The target is ENJ00_10210, a UPF0235 protein from Planctomycetota, and the binder is a nanobody, numbered sequentially along its chain. Every structure and outcome here comes from computation, not experiment.

Target sequence: MSPIEPTDGGVLIRIKAVPGAKREQIAGRLGDRLKVKVSAPPEAGKANKAICAIIAKQLAVKSAAVEVIKGMSNPEKTIRVLGISAEVARDRLGLGEESA

Starting nanobody: DVQLVESGGGSVQAGGSLRLSCAASGKIYRIRSMGWFRQAPGKEREGVAAGGTRDGDTYYADSVKGRFTVSLDNAENTVYLQMNSLKPEDTALYYCAASRLVITSDIEAEDFHYWGQGTQVTVSS

Computed backbone of the complex, before any changes:
Amino acid sequence: MSPIEPTDGGVLIRIKAVPGAKREQIAGRLGDRLKVKVSAPPEAGKANKAICAIIAKQLAVKSAAVEVIKGMSNPEKTIRVLGISAEVARDRLGLGEESA
Amino acid sequence: DVQLVESGGGSVQAGGSLRLSCAASGKIYRIRSMGWFRQAPGKEREGVAAGGTRDGDTYYADSVKGRFTVSLDNAENTVYLQMNSLKPEDTALYYCAASRLVITSDIEAEDFHYWGQGTQVTVSS
């Protein structure tokens, strides 16, 4: 089951925020979610802003294109990213190891 | 896919210098970070240094800060590790590694997708 779901104009990404990192970093997959290491508590709004910033950097999209739409106070969050296809997003996130 | 080939390992006396090189080939557009790991006998593989292929940012393990410099040559798709002031504890098998992910501060093996064969560095006292 993929962390990435296509939508109109972009994708949704299911993530799990993991505390204890020095700086925000996207890691590998954790089940049906993309693991994102965070320095702030996953429940705090500060973590949400930082998560969106690192996702935008990884996907090479503008920060304004990235928004938390579910789980704002929960480690399990859903992120909306505009202006990118699911295929490109999977590849840039290191998730695109699909069978031929 | 992506292939990594290291060179530059060898033996040197304590206080000396070595420069490791790692050339990437294949689908190199997938690489966002390149770096170096090392494994000494009886120890776990540890991250040494890494850099971003697009932003040029670099990160180091505390044990090598000020002595080692990682640099990237995007025109040649090559990462270098300049190792100065070498100590016997730097003796290890050094691996080049590359990641599809932007690596910021945690240089952990699980986040790297492509690996070289390793090159031996031996520092004698």

The target's site combines a basic loop (K22, R23, E24), strands (Q25 to G28, L34, K37), helical residues I54, K57 and Q58, and a mostly helical stretch from D91 to E97. Each round makes swaps in the current lead, initially the starting nanobody, and is judged against it.

What does E108F do in the binder's CDR3?

Prediction: The modelled interaction gets much weaker. E108 forms a salt bridge with the target's K37, which phenylalanine cannot make, and the variant has no reliable placement on the target.

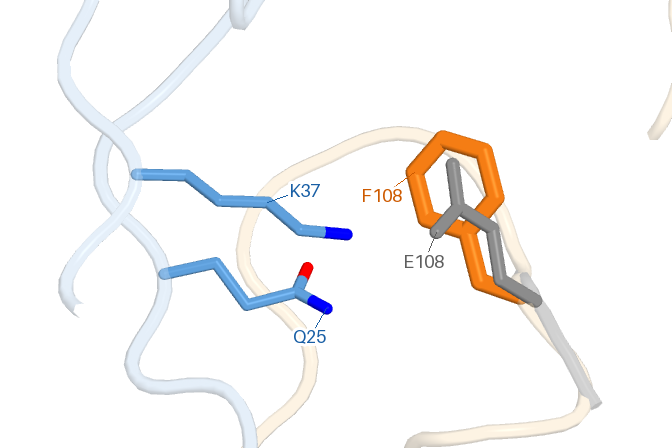
E108F laid onto the earlier pose near Q25 and K37, with the old side chain gray, the new one orange and target residues blue. In every panel, a dashed line is a polar contact in that particular model; the text follows the consensus of the predictions, so the two can differ.

How does L101Y+S105D, both in CDR3, compare?

Prediction: Modelled binding is about unchanged. L101 lies against the target's I26 and A27; tyrosine also reaches G28 and L93 and hydrogen-bonds to the L93 backbone. D105 adds a salt bridge to the target's R23, which serine only rested against. However, binder R30 and E108 lose their salt bridges to D91 and K37, so gains and losses may cancel. Neither swap is kept.

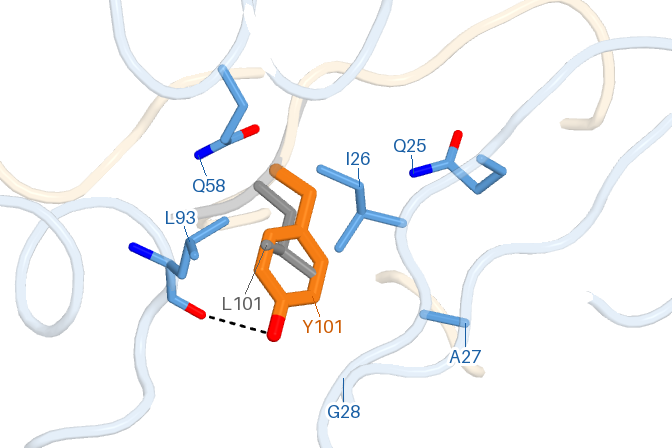
L101Y with target residues Q25 to G28, Q58 and L93.

What about D57P+D106G, in CDR2 and CDR3?

Prediction: This variant is predicted to bind far worse and has no dependable pose. Binder D57 only grazes the target's K57, while D106 hydrogen-bonds to Q25 through its backbone. Proline restricts a backbone and glycine loosens it, so either could disturb a loop's shape.

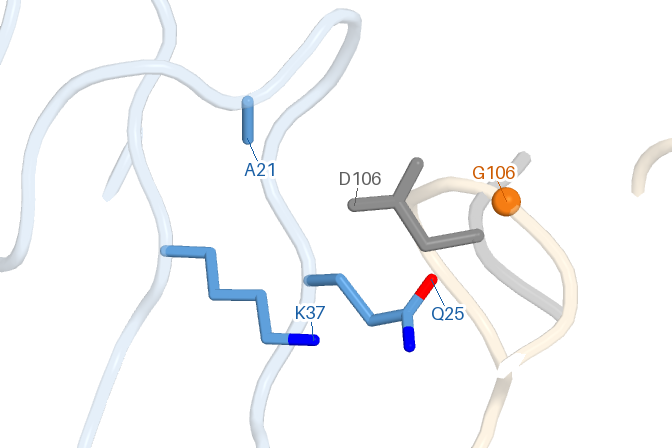
D106G laid onto the earlier pose near the target's A21, Q25 and K37.

What happens when L101Y+E108F are made together?

Prediction: The modelled interaction gets stronger, and this becomes the current lead. The pose shifts: Y101 lies against the target's I26 and G28 and hydrogen-bonds to the L93 backbone, while F108 leaves K37 to rest on K22 and R23, whose long carbon chains can support a ring. Binder T104 and D106 lose hydrogen bonds to Q25, and binder R32 and R54 come near the target's R92. Since E108F alone fared so poorly, the ring's usefulness probably depends on Y101 and the new pose.

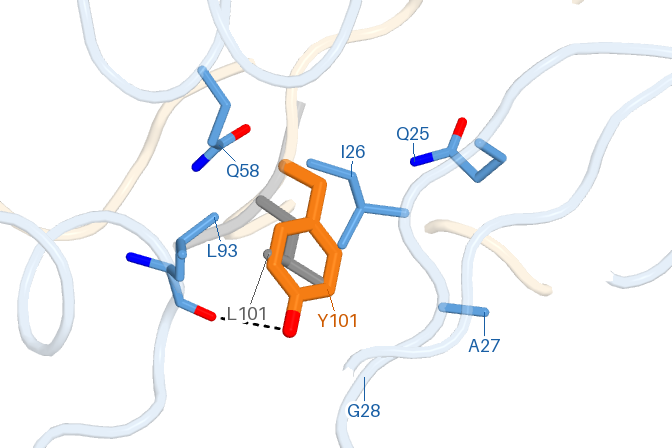
L101Y beside the target's Q25 to G28, Q58 and L93.

How does R32L+Y101W, in CDR1 and CDR3, fare?

Prediction: Expected binding is far worse, with no trustworthy pose. Leucine removes a positive charge near the target's R92, which ought to be welcome. Tryptophan, though, is bulkier than tyrosine and lacks its hydroxyl, so it may not fit beside the target's I26, G28 and L93. The two effects cannot be separated here.

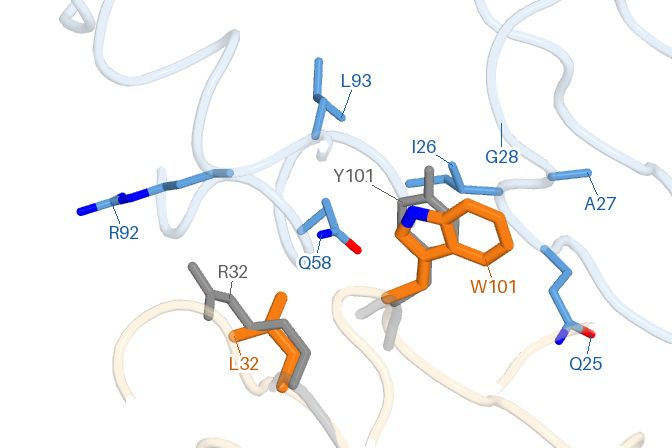
Y101W and R32L with target residues including I26, G28, Q58, R92 and L93.

And R32Y on its own?

Prediction: The design is predicted to bind far better and becomes the current lead. Where arginine faced the like charge of the target's R92, tyrosine lies against both R92 and Q58. Binder R54 also stops crowding R92. The likely explanation is that repulsion gives way to a flat, neutral ring that suits an arginine neighbour.

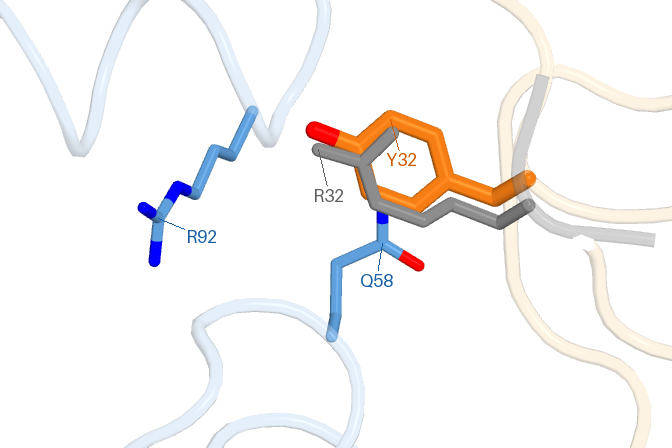
R32Y beside the target's Q58 and R92.

What follows from F108R?

Prediction: The modelled interaction gets much weaker. The ring's contact with the target's K22 and R23 disappears, and the arginine sits near the similarly charged K37. Binder E110 loses its salt bridge to R23, Y101 its contact with Q58, and V102 its contact with I54. A positive charge on this basic patch seems to unsettle the whole loop.

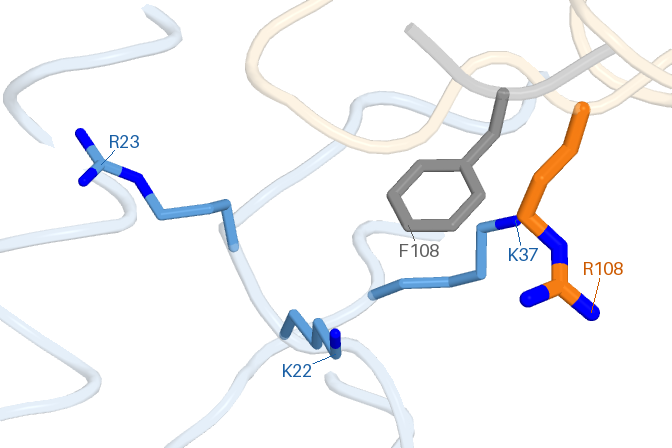
F108R with the target's K22, R23 and K37.

What is the effect of D57L+Y59F in CDR2?

Prediction: The pair is predicted to bind worse. In the current lead, binder D57 forms a salt bridge with the target's K57, and Y59 hydrogen-bonds to the same lysine. Both replacements lack the oxygen atoms needed, and neither keeps a lasting contact. Binder Y101 gains a contact with A27, apparently too little to compensate.

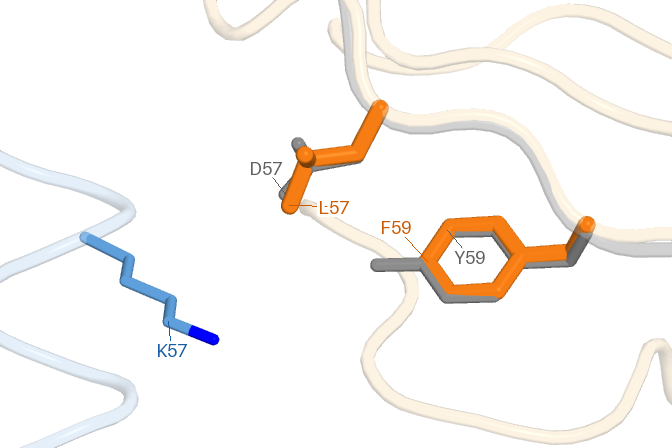
D57L and Y59F near the target's K57.

Where does Y101V+T104S, both in CDR3, leave the design?

Prediction: Modelled binding is far worse, and the pose is uncertain. Y101 spans the target's I26, G28, Q58 and L93, a reach valine lacks. T104 hydrogen-bonds to the target's E24 backbone and touches I54; serine retains the hydroxyl but drops the methyl group. Either trimming could contribute.

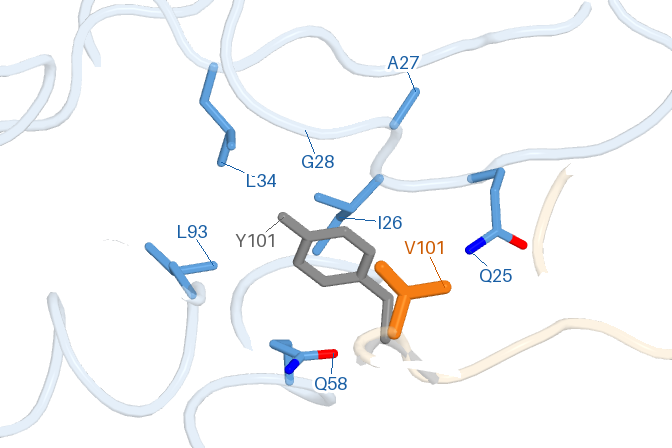
Y101V laid onto the earlier pose among target residues including I26, G28, Q58 and L93.

What comes of Y59I+E110R, in CDR2 and CDR3?

Prediction: The modelled interaction weakens sharply, leaving no reliable pose. Isoleucine cannot make Y59's hydrogen bond to the target's K57. Arginine at 110 replaces the acid paired with the target's R23, plausibly turning attraction into repulsion, though this round does not isolate that effect.

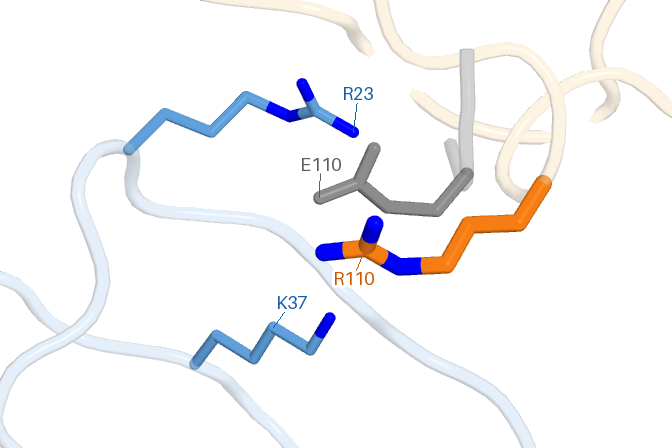
E110R near the target's R23 and K37.

What does Y29R+S33T do in CDR1?

Prediction: The variant is predicted to bind better and takes over as the current lead. Y29 has no lasting target contact, whereas R29 forms a salt bridge with the target's D91. Neither serine nor threonine at 33 holds a contact. The salt bridge is the visible explanation, but an indirect contribution from T33 cannot be excluded.

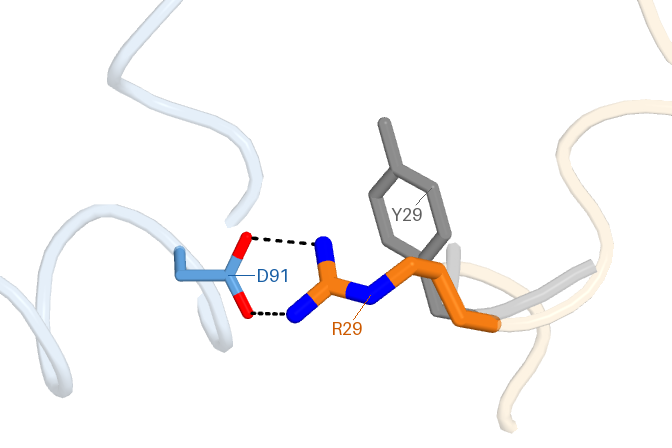
Y29R beside the target's D91.

How about Y32S+F108D?

Prediction: The modelled interaction gets weaker. S32 hydrogen-bonds to the target's Q58 but gives up the ring's contact with R92. D108 forms a salt bridge with the target's R23 and leaves K22, while binder E110 loses its own hold on R23. One acid thus seems merely to displace another, at the price of both rings.

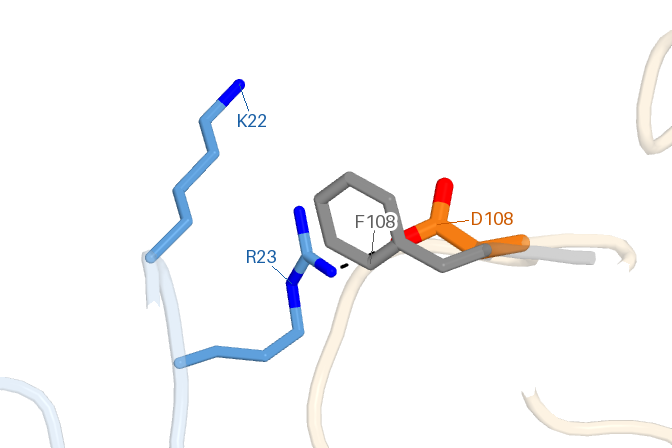
F108D with the target's K22 and R23.

What does Y101V do alone?

Prediction: It is predicted to bind far worse, with no settled pose. This isolates a swap previously paired with T104S and shows that it suffices for a large loss. Valine is probably too short to span the target's I26, G28, Q58 and L93, and its side chain cannot hydrogen-bond to the L93 backbone.

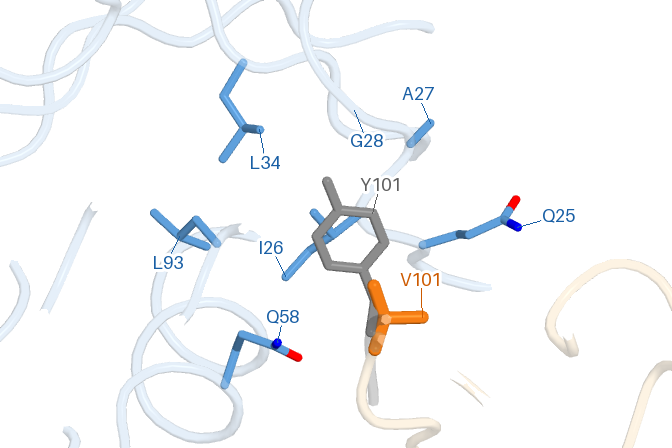
Y101V among target residues including I26, G28, L34, Q58 and L93.

What is the result of D111K in CDR3?

Prediction: Expected binding falls steeply, and no convincing pose remains. D111 forms a salt bridge with the target's R23 and lies against Q25. Lysine reverses the charge, probably meeting repulsion from the same basic patch that disfavors arginine at binder position 108.

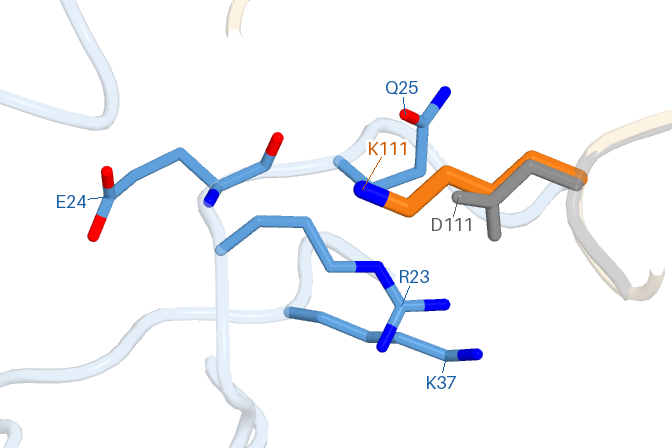
D111K laid onto the earlier pose near the target's R23, E24, Q25 and K37.

How does D55S+Y101W, in CDR2 and CDR3, turn out?

Prediction: The modelled interaction is much weaker, and the binder cannot be placed with confidence. Serine forfeits D55's salt bridge to the target's K57, and tryptophan replaces the tyrosine that bonds to the target's L93 backbone. Both tryptophan variants fare badly, suggesting that aromatic character is not enough, although each carries another swap.

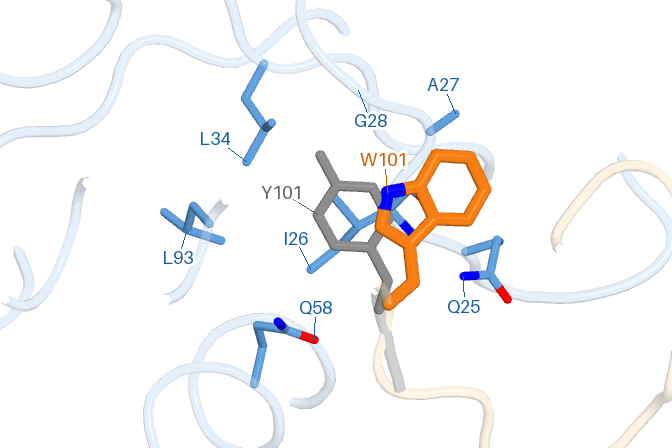
Y101W laid onto the earlier pose among target residues including I26, G28, Q58 and L93.

What happens with Y101Q+D111E?

Prediction: This pair is predicted to bind far worse and lacks a dependable pose. Glutamine can form hydrogen bonds but offers no ring to the target's I26 and L93. Glutamate keeps the charge facing the target's R23, with a longer reach. The lost ring is the likelier cause, but the acid's length may matter too.

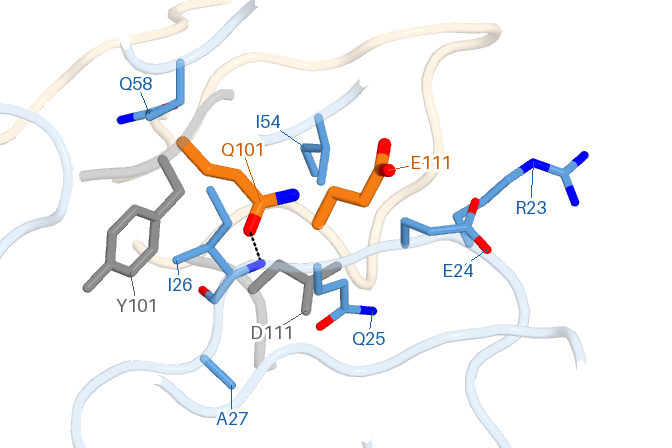
Y101Q and D111E with target residues including R23, Q25, I26 and Q58.

What does R29Y+V102T, in CDR1 and CDR3, bring?

Prediction: The modelled interaction gets much weaker. Restoring Y29 reduces the salt bridge with the target's D91 to a glancing touch. T102 keeps valine's backbone hydrogen bonds to the target's Q25 and Q58 and its contact with K57, but no longer nestles against I54 and Q58. A hydroxyl may be poorly suited beside nonpolar I54, though either swap could drive the loss.

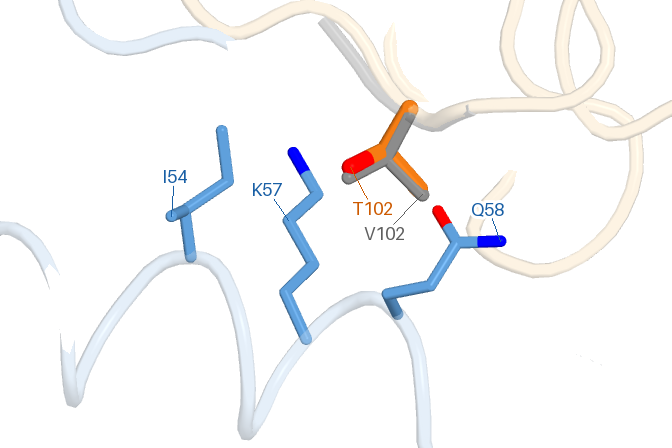
V102T with the target's I54, K57 and Q58.

How does I103Y+E110I, both in CDR3, compare?

Prediction: Modelled binding is far worse, without a reliable pose. I103 only brushes the target's Q25 and K57, so its contacts say little about the effect of tyrosine. E110 forms salt bridges with the target's R23 and K37, which isoleucine cannot replace; that loss is a plausible cause.

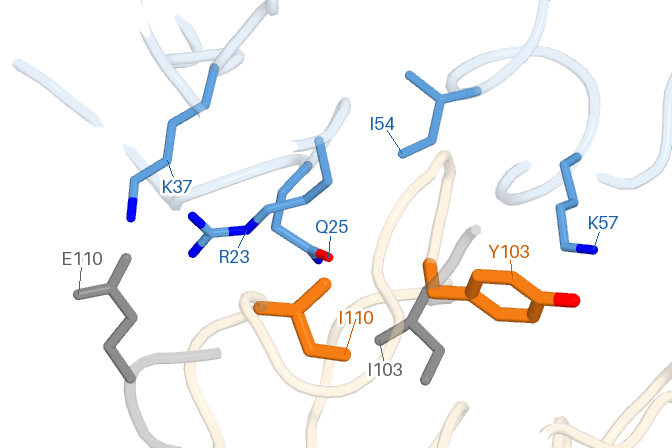
E110I and I103Y laid onto the earlier pose near the target's R23, Q25, K37, I54 and K57.

What is the effect of R30L+Y101K, in CDR1 and CDR3?

Prediction: The variant is predicted to bind far worse, and its placement is uncertain. Leucine cannot keep R30's salt bridges with the target's D91 and E97. Lysine puts a flexible, charged chain where tyrosine covered the largely nonpolar surface of the target's I26, G28 and L93. Either change could be costly.

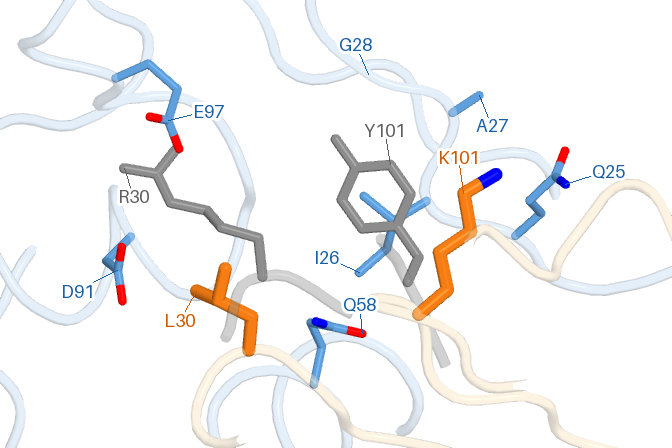
Y101K and R30L with target residues including I26, G28, Q58, D91 and E97.

The best design overall carries Y29R+R32Y+S33T+L101Y+E108F. It is predicted to bind far better than the starting nanobody, and its interface is modelled with confidence.

Final nanobody: DVQLVESGGGSVQAGGSLRLSCAASGKIRRIYTMGWFRQAPGKEREGVAAGGTRDGDTYYADSVKGRFTVSLDNAENTVYLQMNSLKPEDTALYYCAASRYVITSDIFAEDFHYWGQGTQVTVSS

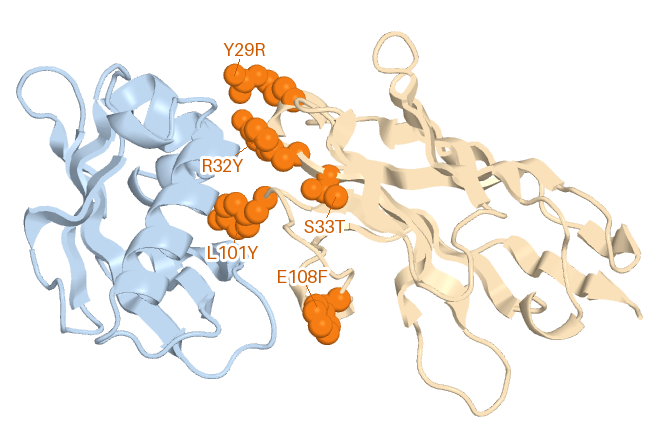
The whole final complex, with the target pale blue, the binder pale orange and side chains that differ from the start as orange spheres.

The predictions favor a binder centred on tyrosine at 101, covering the target's I26, G28, Q58 and L93 and hydrogen-bonding to the L93 backbone. Beside it, nonpolar V102 meets the target's I54, the backbones of R100 and V102 bond to Q58, and T104 bonds to the E24 backbone. Tyrosine at 32 suits the target's Q58 and R92. Phenylalanine at 108 suits K22 and R23, but is favored only alongside Y101.

Around this core, the predictions favor complementary charges: arginines at binder positions 29 and 30 for the target's acidic D91 and E97, aspartates at 55 and 57 for its K57, and acids at 110 and 111 for its R23 and K37 patch. They disfavor positive side chains at 32, 108 and 111, and replacing Y101, most clearly with valine. Removing the charges at 29, 30, 55, 57 or 110 also looks unwise, although that evidence comes only from paired swaps.